User: A lone tryptophan sits amid the binding site on the UPF0147 protein ENF51_00280. How does this minibinder meet it?

Target: MRKVVEKVVKLLEEVINDRTVPRNIREAVRRAKECLMEEGKDLAVRADEAIQILEEVSSDLNLPIYTRTQIWNAISMLEEAQNI

Starting minibinder: SNEDIAAEALLRELDELIEEYSDSQDIVLLLQQMQIAVKLAMMAKRKIRELEASGENNAARLAHVKRTLRSAKKRFGMAAKLLKIEMAKYYAQ

Advisor: The binder's second and third helices lie across target Trp72, reaching from target Ile65 to Ile84. All structures and binding changes here come from a model's assessment of each variant's interface, not from measurement.

User: What does Gln33Leu do?

Advisor: Binder Gln33, in helix 2, rests against target Thr69 and Trp72 and hydrogen-bonds to Asn73. The mutant is a far poorer predicted binder, with no reliable placement. Leucine cannot make that hydrogen bond, which may be why.

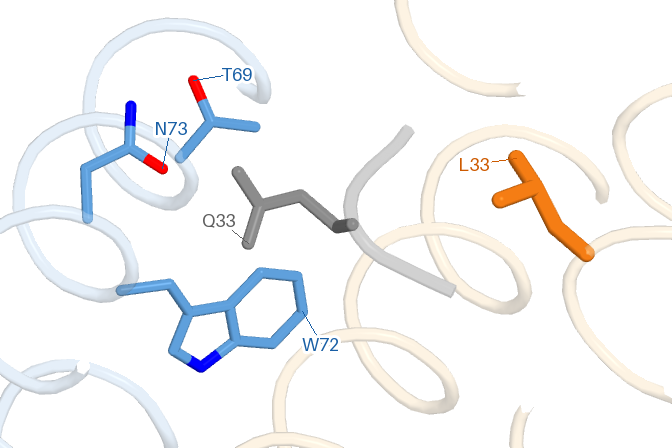
Gln33Leu overlaid on the earlier pose, with the old side chain gray, the new orange, and target Thr69, Trp72 and Asn73 blue. Each close-up shows one of several predicted models, with close polar atoms joined by dashes; some don't hold up in repeat predictions, and the text doesn't count them.

User: And Ala44Ser/Ser71Thr?

Advisor: Binder Ala44 has no stable target contact, while Ser71, in helix 3, hydrogen-bonds to target Glu55. The modelled interface deteriorates. Threonine touches Glu55 without that bond, a plausible cost, though either mutation could be responsible.

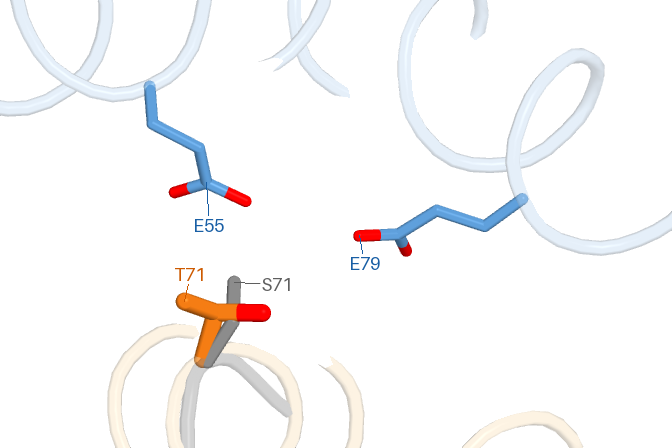
Ser71Thr with target Glu55 and Glu79.

User: What about Gln33Glu/Arg75Asp?

Advisor: Besides Gln33, this replaces binder Arg75, which lies against target Trp72, hydrogen-bonds to Ser76 and forms a salt bridge with Glu79. The pair is computed to be very unfavorable. Its placement is uncertain, but added acids probably suit this acidic surface badly.

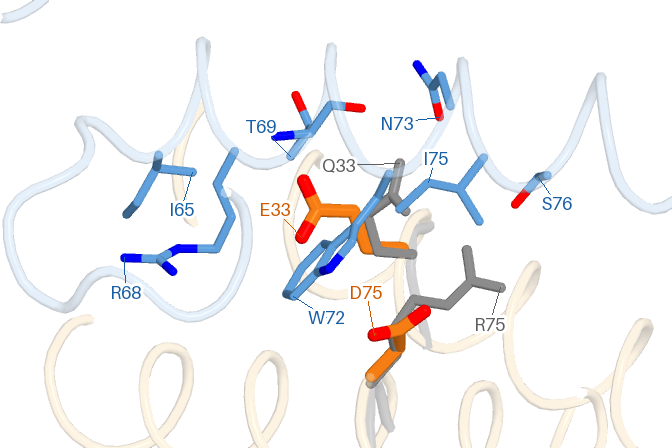
Gln33Glu/Arg75Asp overlaid on the earlier pose, with target residues including Trp72, Asn73 and Ser76.

User: And Leu40Ala/Arg75His?

Advisor: Binder Leu40 grazes target Ser76 and Glu79, both partners of Arg75. The modelled interface deteriorates sharply. Alanine loses contact, while histidine meets target Trp72 and Ile75 and hydrogen-bonds to Glu55. New polar contacts elsewhere apparently cannot compensate for the two shortened side chains.

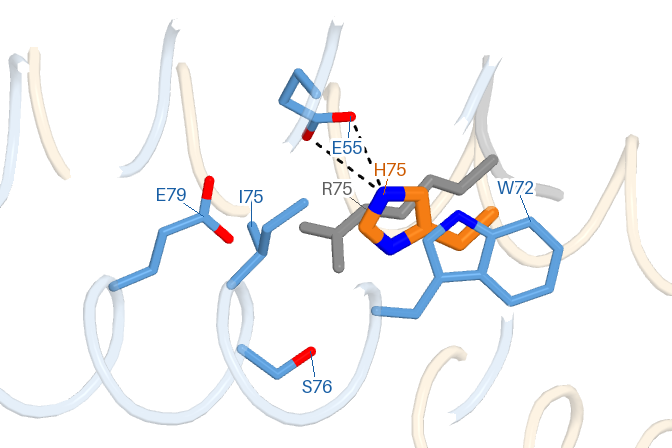
Arg75His with target Glu55, Trp72, Ile75, Ser76 and Glu79.

User: Does Glu20Lys matter?

Advisor: Binder Glu20 sits in helix 1, away from the target. Predicted binding is about the same, probably because lysine makes no contact either. The starting design remains the running best.

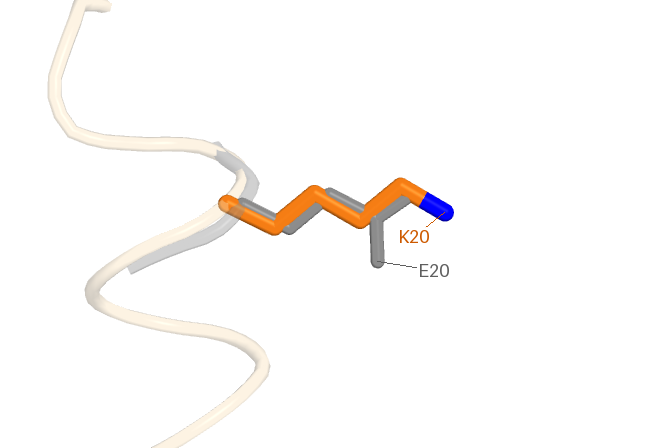
Glu20Lys, with no target residue near enough to draw.

User: What about Ala44Glu?

Advisor: Binder Ala44, in helix 2, has no lasting partner on the target. The mutation is computed to be strongly unfavorable. Glutamate gains none, and binder Met43 loses target Ile84, so the larger, charged residue may disturb nearby packing.

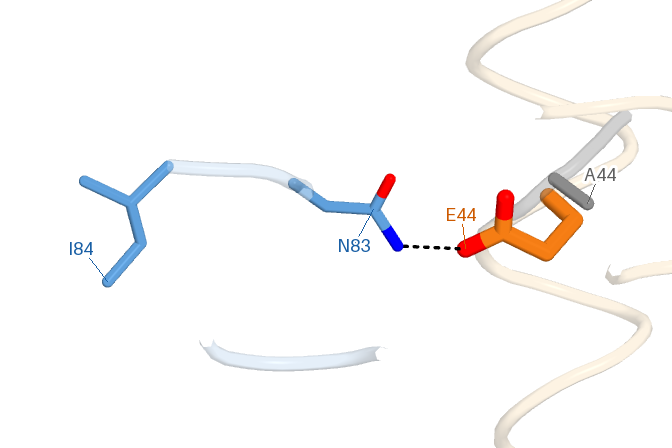
Ala44Glu with target Asn83 and Ile84.

User: How does Leu40Tyr/Ala79Trp fare?

Advisor: Binder Leu40 skims target Ser76 and Glu79, and binder Ala79 sits against target Trp72. This is a much poorer predicted binder, lacking a dependable pose. One or both rings may be too bulky.

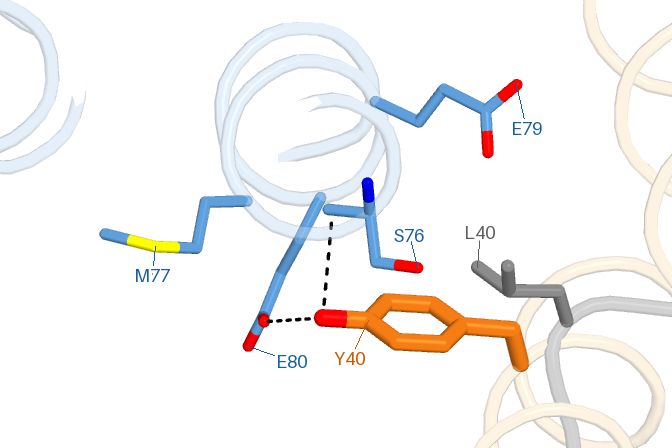
Leu40Tyr with target Ser76, Met77, Glu79 and Glu80.

User: And Val65Ala?

Advisor: Binder Val65, in helix 3, just reaches target Ile84. The modelled interface deteriorates. Alanine loses that touch, suggesting that even marginal hydrophobic contact helps here.

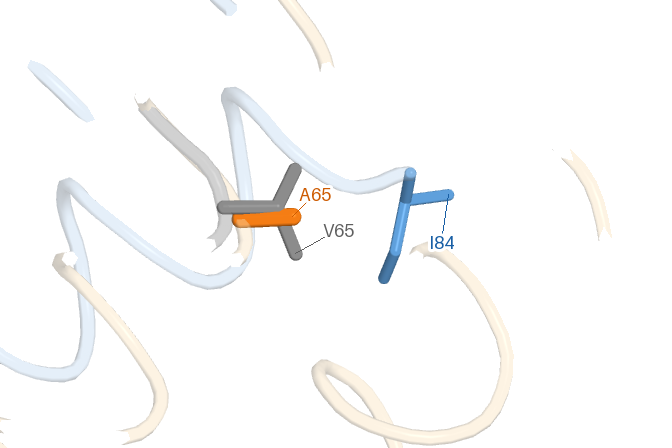
Val65Ala with target Ile84.

User: What happens with Leu82Gln?

Advisor: Binder Leu82, in helix 3, lies against target Arg68. The change is computed to be highly unfavorable. Glutamine contacts target Ile65 instead, and probably covers the arginine's hydrocarbon stem less well than leucine.

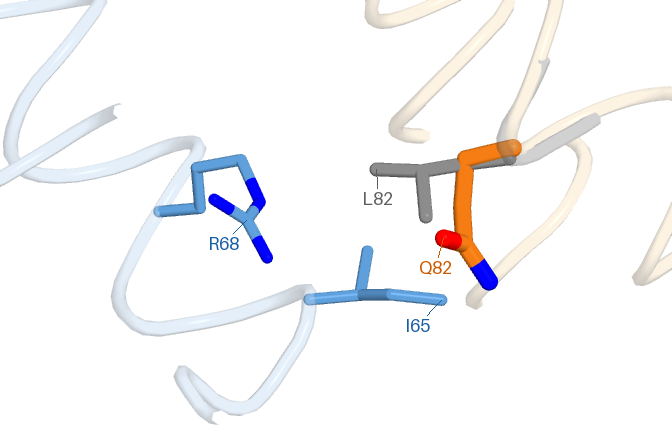
Leu82Gln with target Ile65 and Arg68.

User: And Leu30Thr/Leu82Phe?

Advisor: These binder leucines touch target Ile65 and Arg68, respectively. The mutant is a far poorer predicted binder and cannot be placed with confidence. Threonine may offer too little nonpolar surface, or phenylalanine may fit badly.

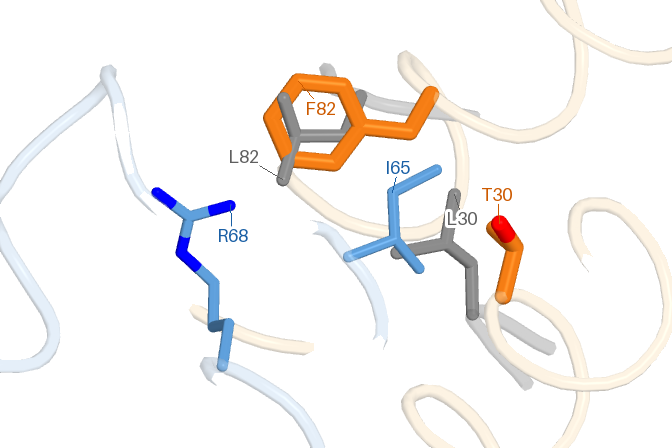
Leu30Thr/Leu82Phe with target Ile65 and Arg68.

User: What about Arg61Lys/Ala79Ser?

Advisor: Binder Arg61 brushes target Asn83, and binder Ala79 abuts target Trp72. Together the mutations are computed to be unfavorable. Lysine grazes target Gln82 and Asn83, while serine scarcely meets Trp72. Looser packing on the ring could explain it, though neither mutation is isolated.

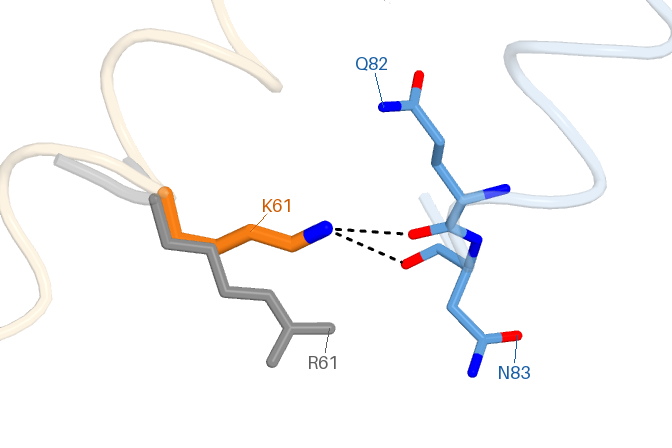
Arg61Lys with target Gln82 and Asn83.

User: And Met43Lys/Leu83Ala?

Advisor: Binder Met43, in helix 2, leans on target Ile84, while binder Leu83 has no persistent contact. The modelled interface improves, making this the running best, with both mutations carried forward. Lysine keeps Ile84 and adds a salt bridge to target Glu80. Its long stem and charged tip seem suited to these neighbors, but the alanine may also contribute.

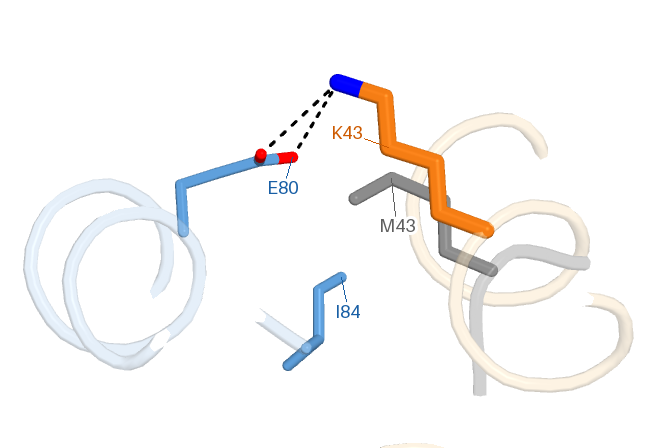
Met43Lys with target Glu80 and Ile84.

User: What does Leu82Lys do?

Advisor: It replaces the binder leucine against target Arg68. The result is a much poorer predicted binder. Lysine still touches Arg68, but brings two positive charges together, which likely repel.

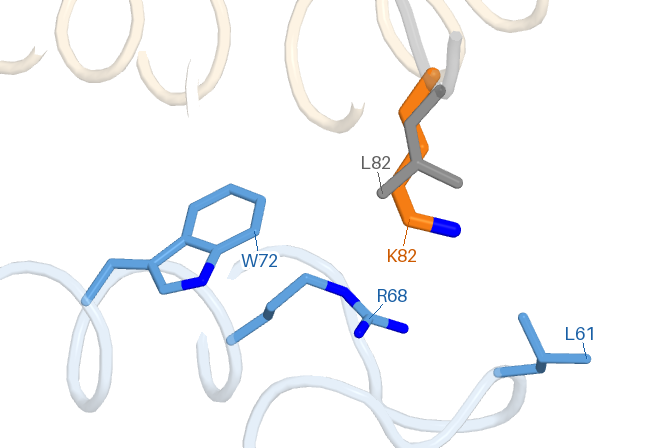
Leu82Lys with target Leu61, Arg68 and Trp72.

User: And Leu29Ser?

Advisor: Binder Leu29, in helix 2, rests on target Tyr66. The modelled interface deteriorates. Serine only skims target Ile65 and Thr69; farther off, binder Leu40 loses target Ile84 and binder Lys43 loses target Glu80. Removing a hydrophobic support may shift the helix.

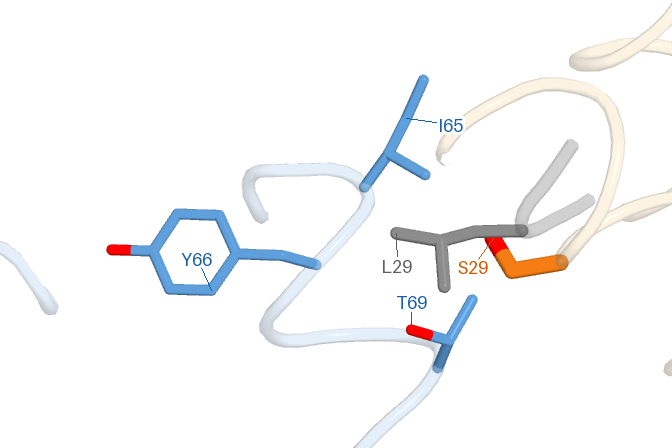
Leu29Ser with target Ile65, Tyr66 and Thr69.

User: How about Ile36Tyr/Leu82Trp?

Advisor: Binder Ile36 lightly touches target Asn73 and Ser76, and binder Leu82 covers target Arg68. The pair is computed to be very unfavorable. Tyrosine hydrogen-bonds to the Ser76 backbone and tryptophan retains Arg68, but binder Lys43 separates from target Glu80. The added bulk may alter how the helices sit.

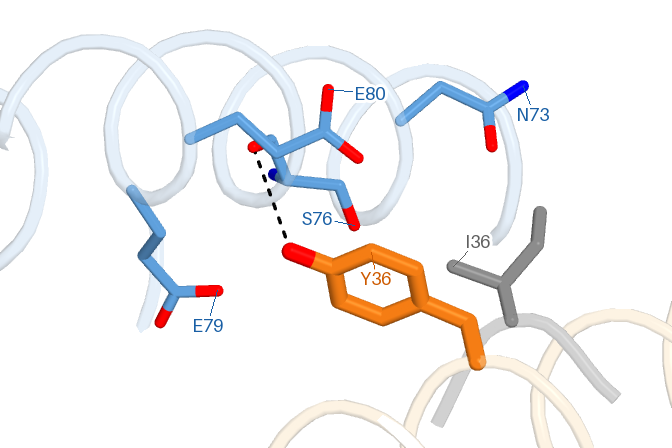
Ile36Tyr with target Asn73, Ser76, Glu79 and Glu80.

User: And Ala72Ile?

Advisor: Binder Ala72, in helix 3, makes no consistent target contact. The mutant is a better predicted binder and becomes the running best. Isoleucine only grazes target Glu79 and Ile84, but binder Leu40 now settles against target Ser76 and Glu80, and binder His64 hydrogen-bonds to target Asp48. The benefit may be indirect, through better seating of the helices.

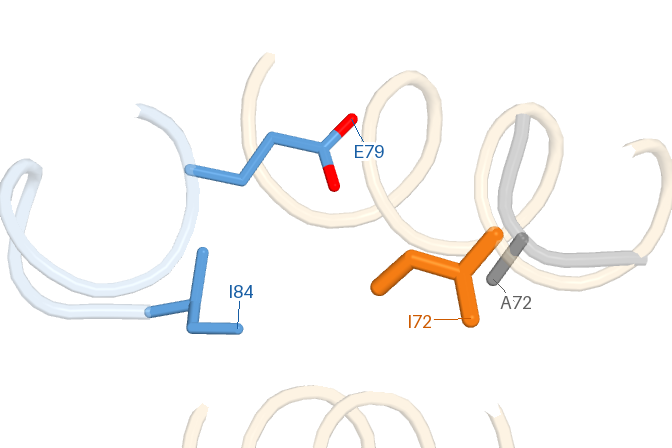
Ala72Ile with target Glu79 and Ile84.

User: What about Asp26Ser?

Advisor: Binder Asp26, in helix 2, touches target Ile65. The modelled interface is essentially unchanged, so the running best stands. Serine keeps the contact, suggesting the charge is dispensable.

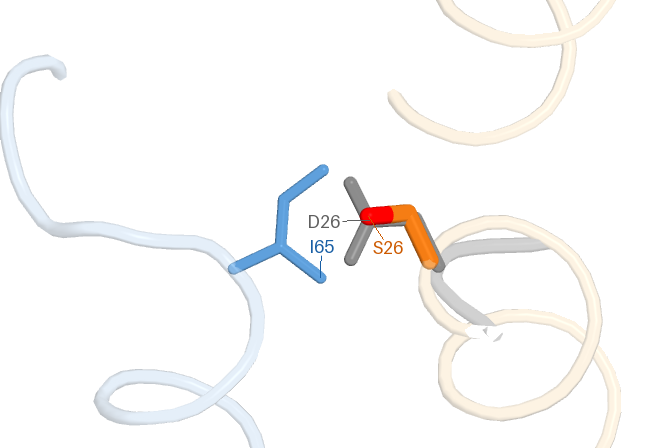
Asp26Ser with target Ile65.

User: And Glu86Thr?

Advisor: Binder Glu86 meets target Ile65 from helix 3. The mutation is computed to be roughly neutral and is not kept. Threonine hardly reaches Ile65, so this peripheral contact probably matters little.

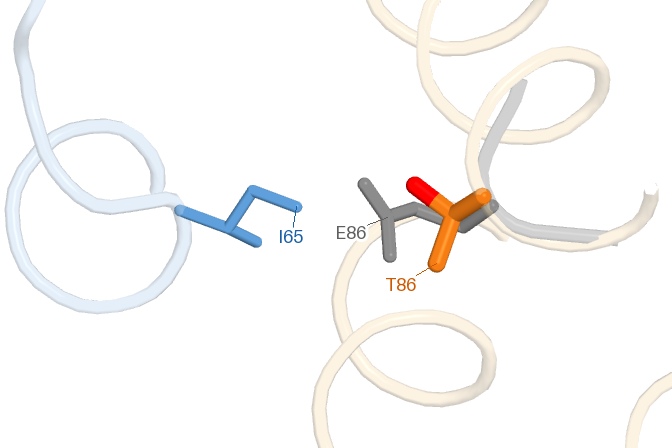
Glu86Thr with target Ile65.

User: What does Lys47Asp do?

Advisor: Binder Lys47, in helix 2, lies against target Ile84. Predicted binding stays about level, and the running best holds. Aspartate just brushes target Asn83 and Ile84, while binder Lys43 loses its salt bridge and His64 its hydrogen bond. The contacts do not explain why this costs so little.

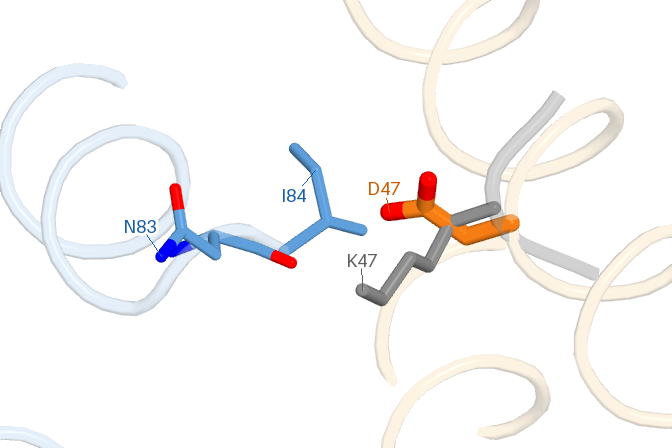
Lys47Asp with target Asn83 and Ile84.

User: Which design is best overall, and what does this target want?

Advisor: The design carrying Met43Lys/Ala72Ile/Leu83Ala is a far better predicted binder than the start, with a confidently modelled interface.

Final sequence: SNEDIAAEALLRELDELIEEYSDSQDIVLLLQQMQIAVKLAMKAKRKIRELEASGENNAARLAHVKRTLRSIKKRFGMAAKLAKIEMAKYYAQ

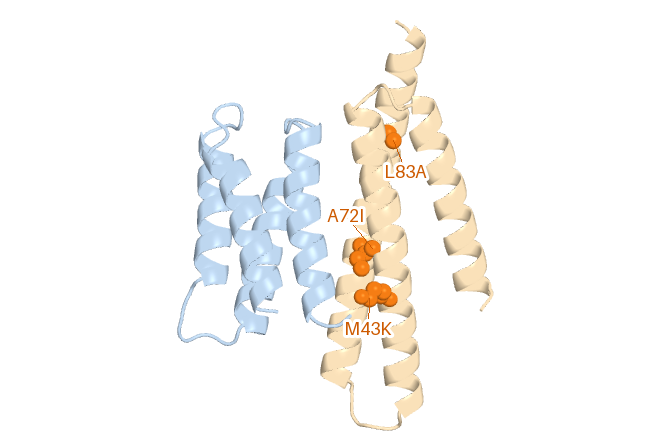
The final complex, with the target pale blue, the binder pale orange and the Met43Lys/Ala72Ile/Leu83Ala side chains as orange spheres.

The predictions favor surrounding target Trp72 with a hydrogen-bonding binder Gln33, a small nonpolar Ala79, and Arg75, whose charge reaches target Glu79. The evidence for Ala79 and Arg75 comes only from paired mutations. They also favor binder leucines at 29 and 82, against target Tyr66 and Arg68.

Near target Ile84, they favor branched hydrophobic residues at binder positions 65 and 72, and Lys43 together with Ala83, although the lysine's salt bridge appears not to be essential. Binder positions 20, 26, 47 and 86 each tolerate the substitution tried.

In the binder, the predictions argue against leucine at 33, glutamate at 44, glutamine or lysine at 82, acids at 33 and 75 together, and paired large aromatics at 40 and 79 or at 36 and 82.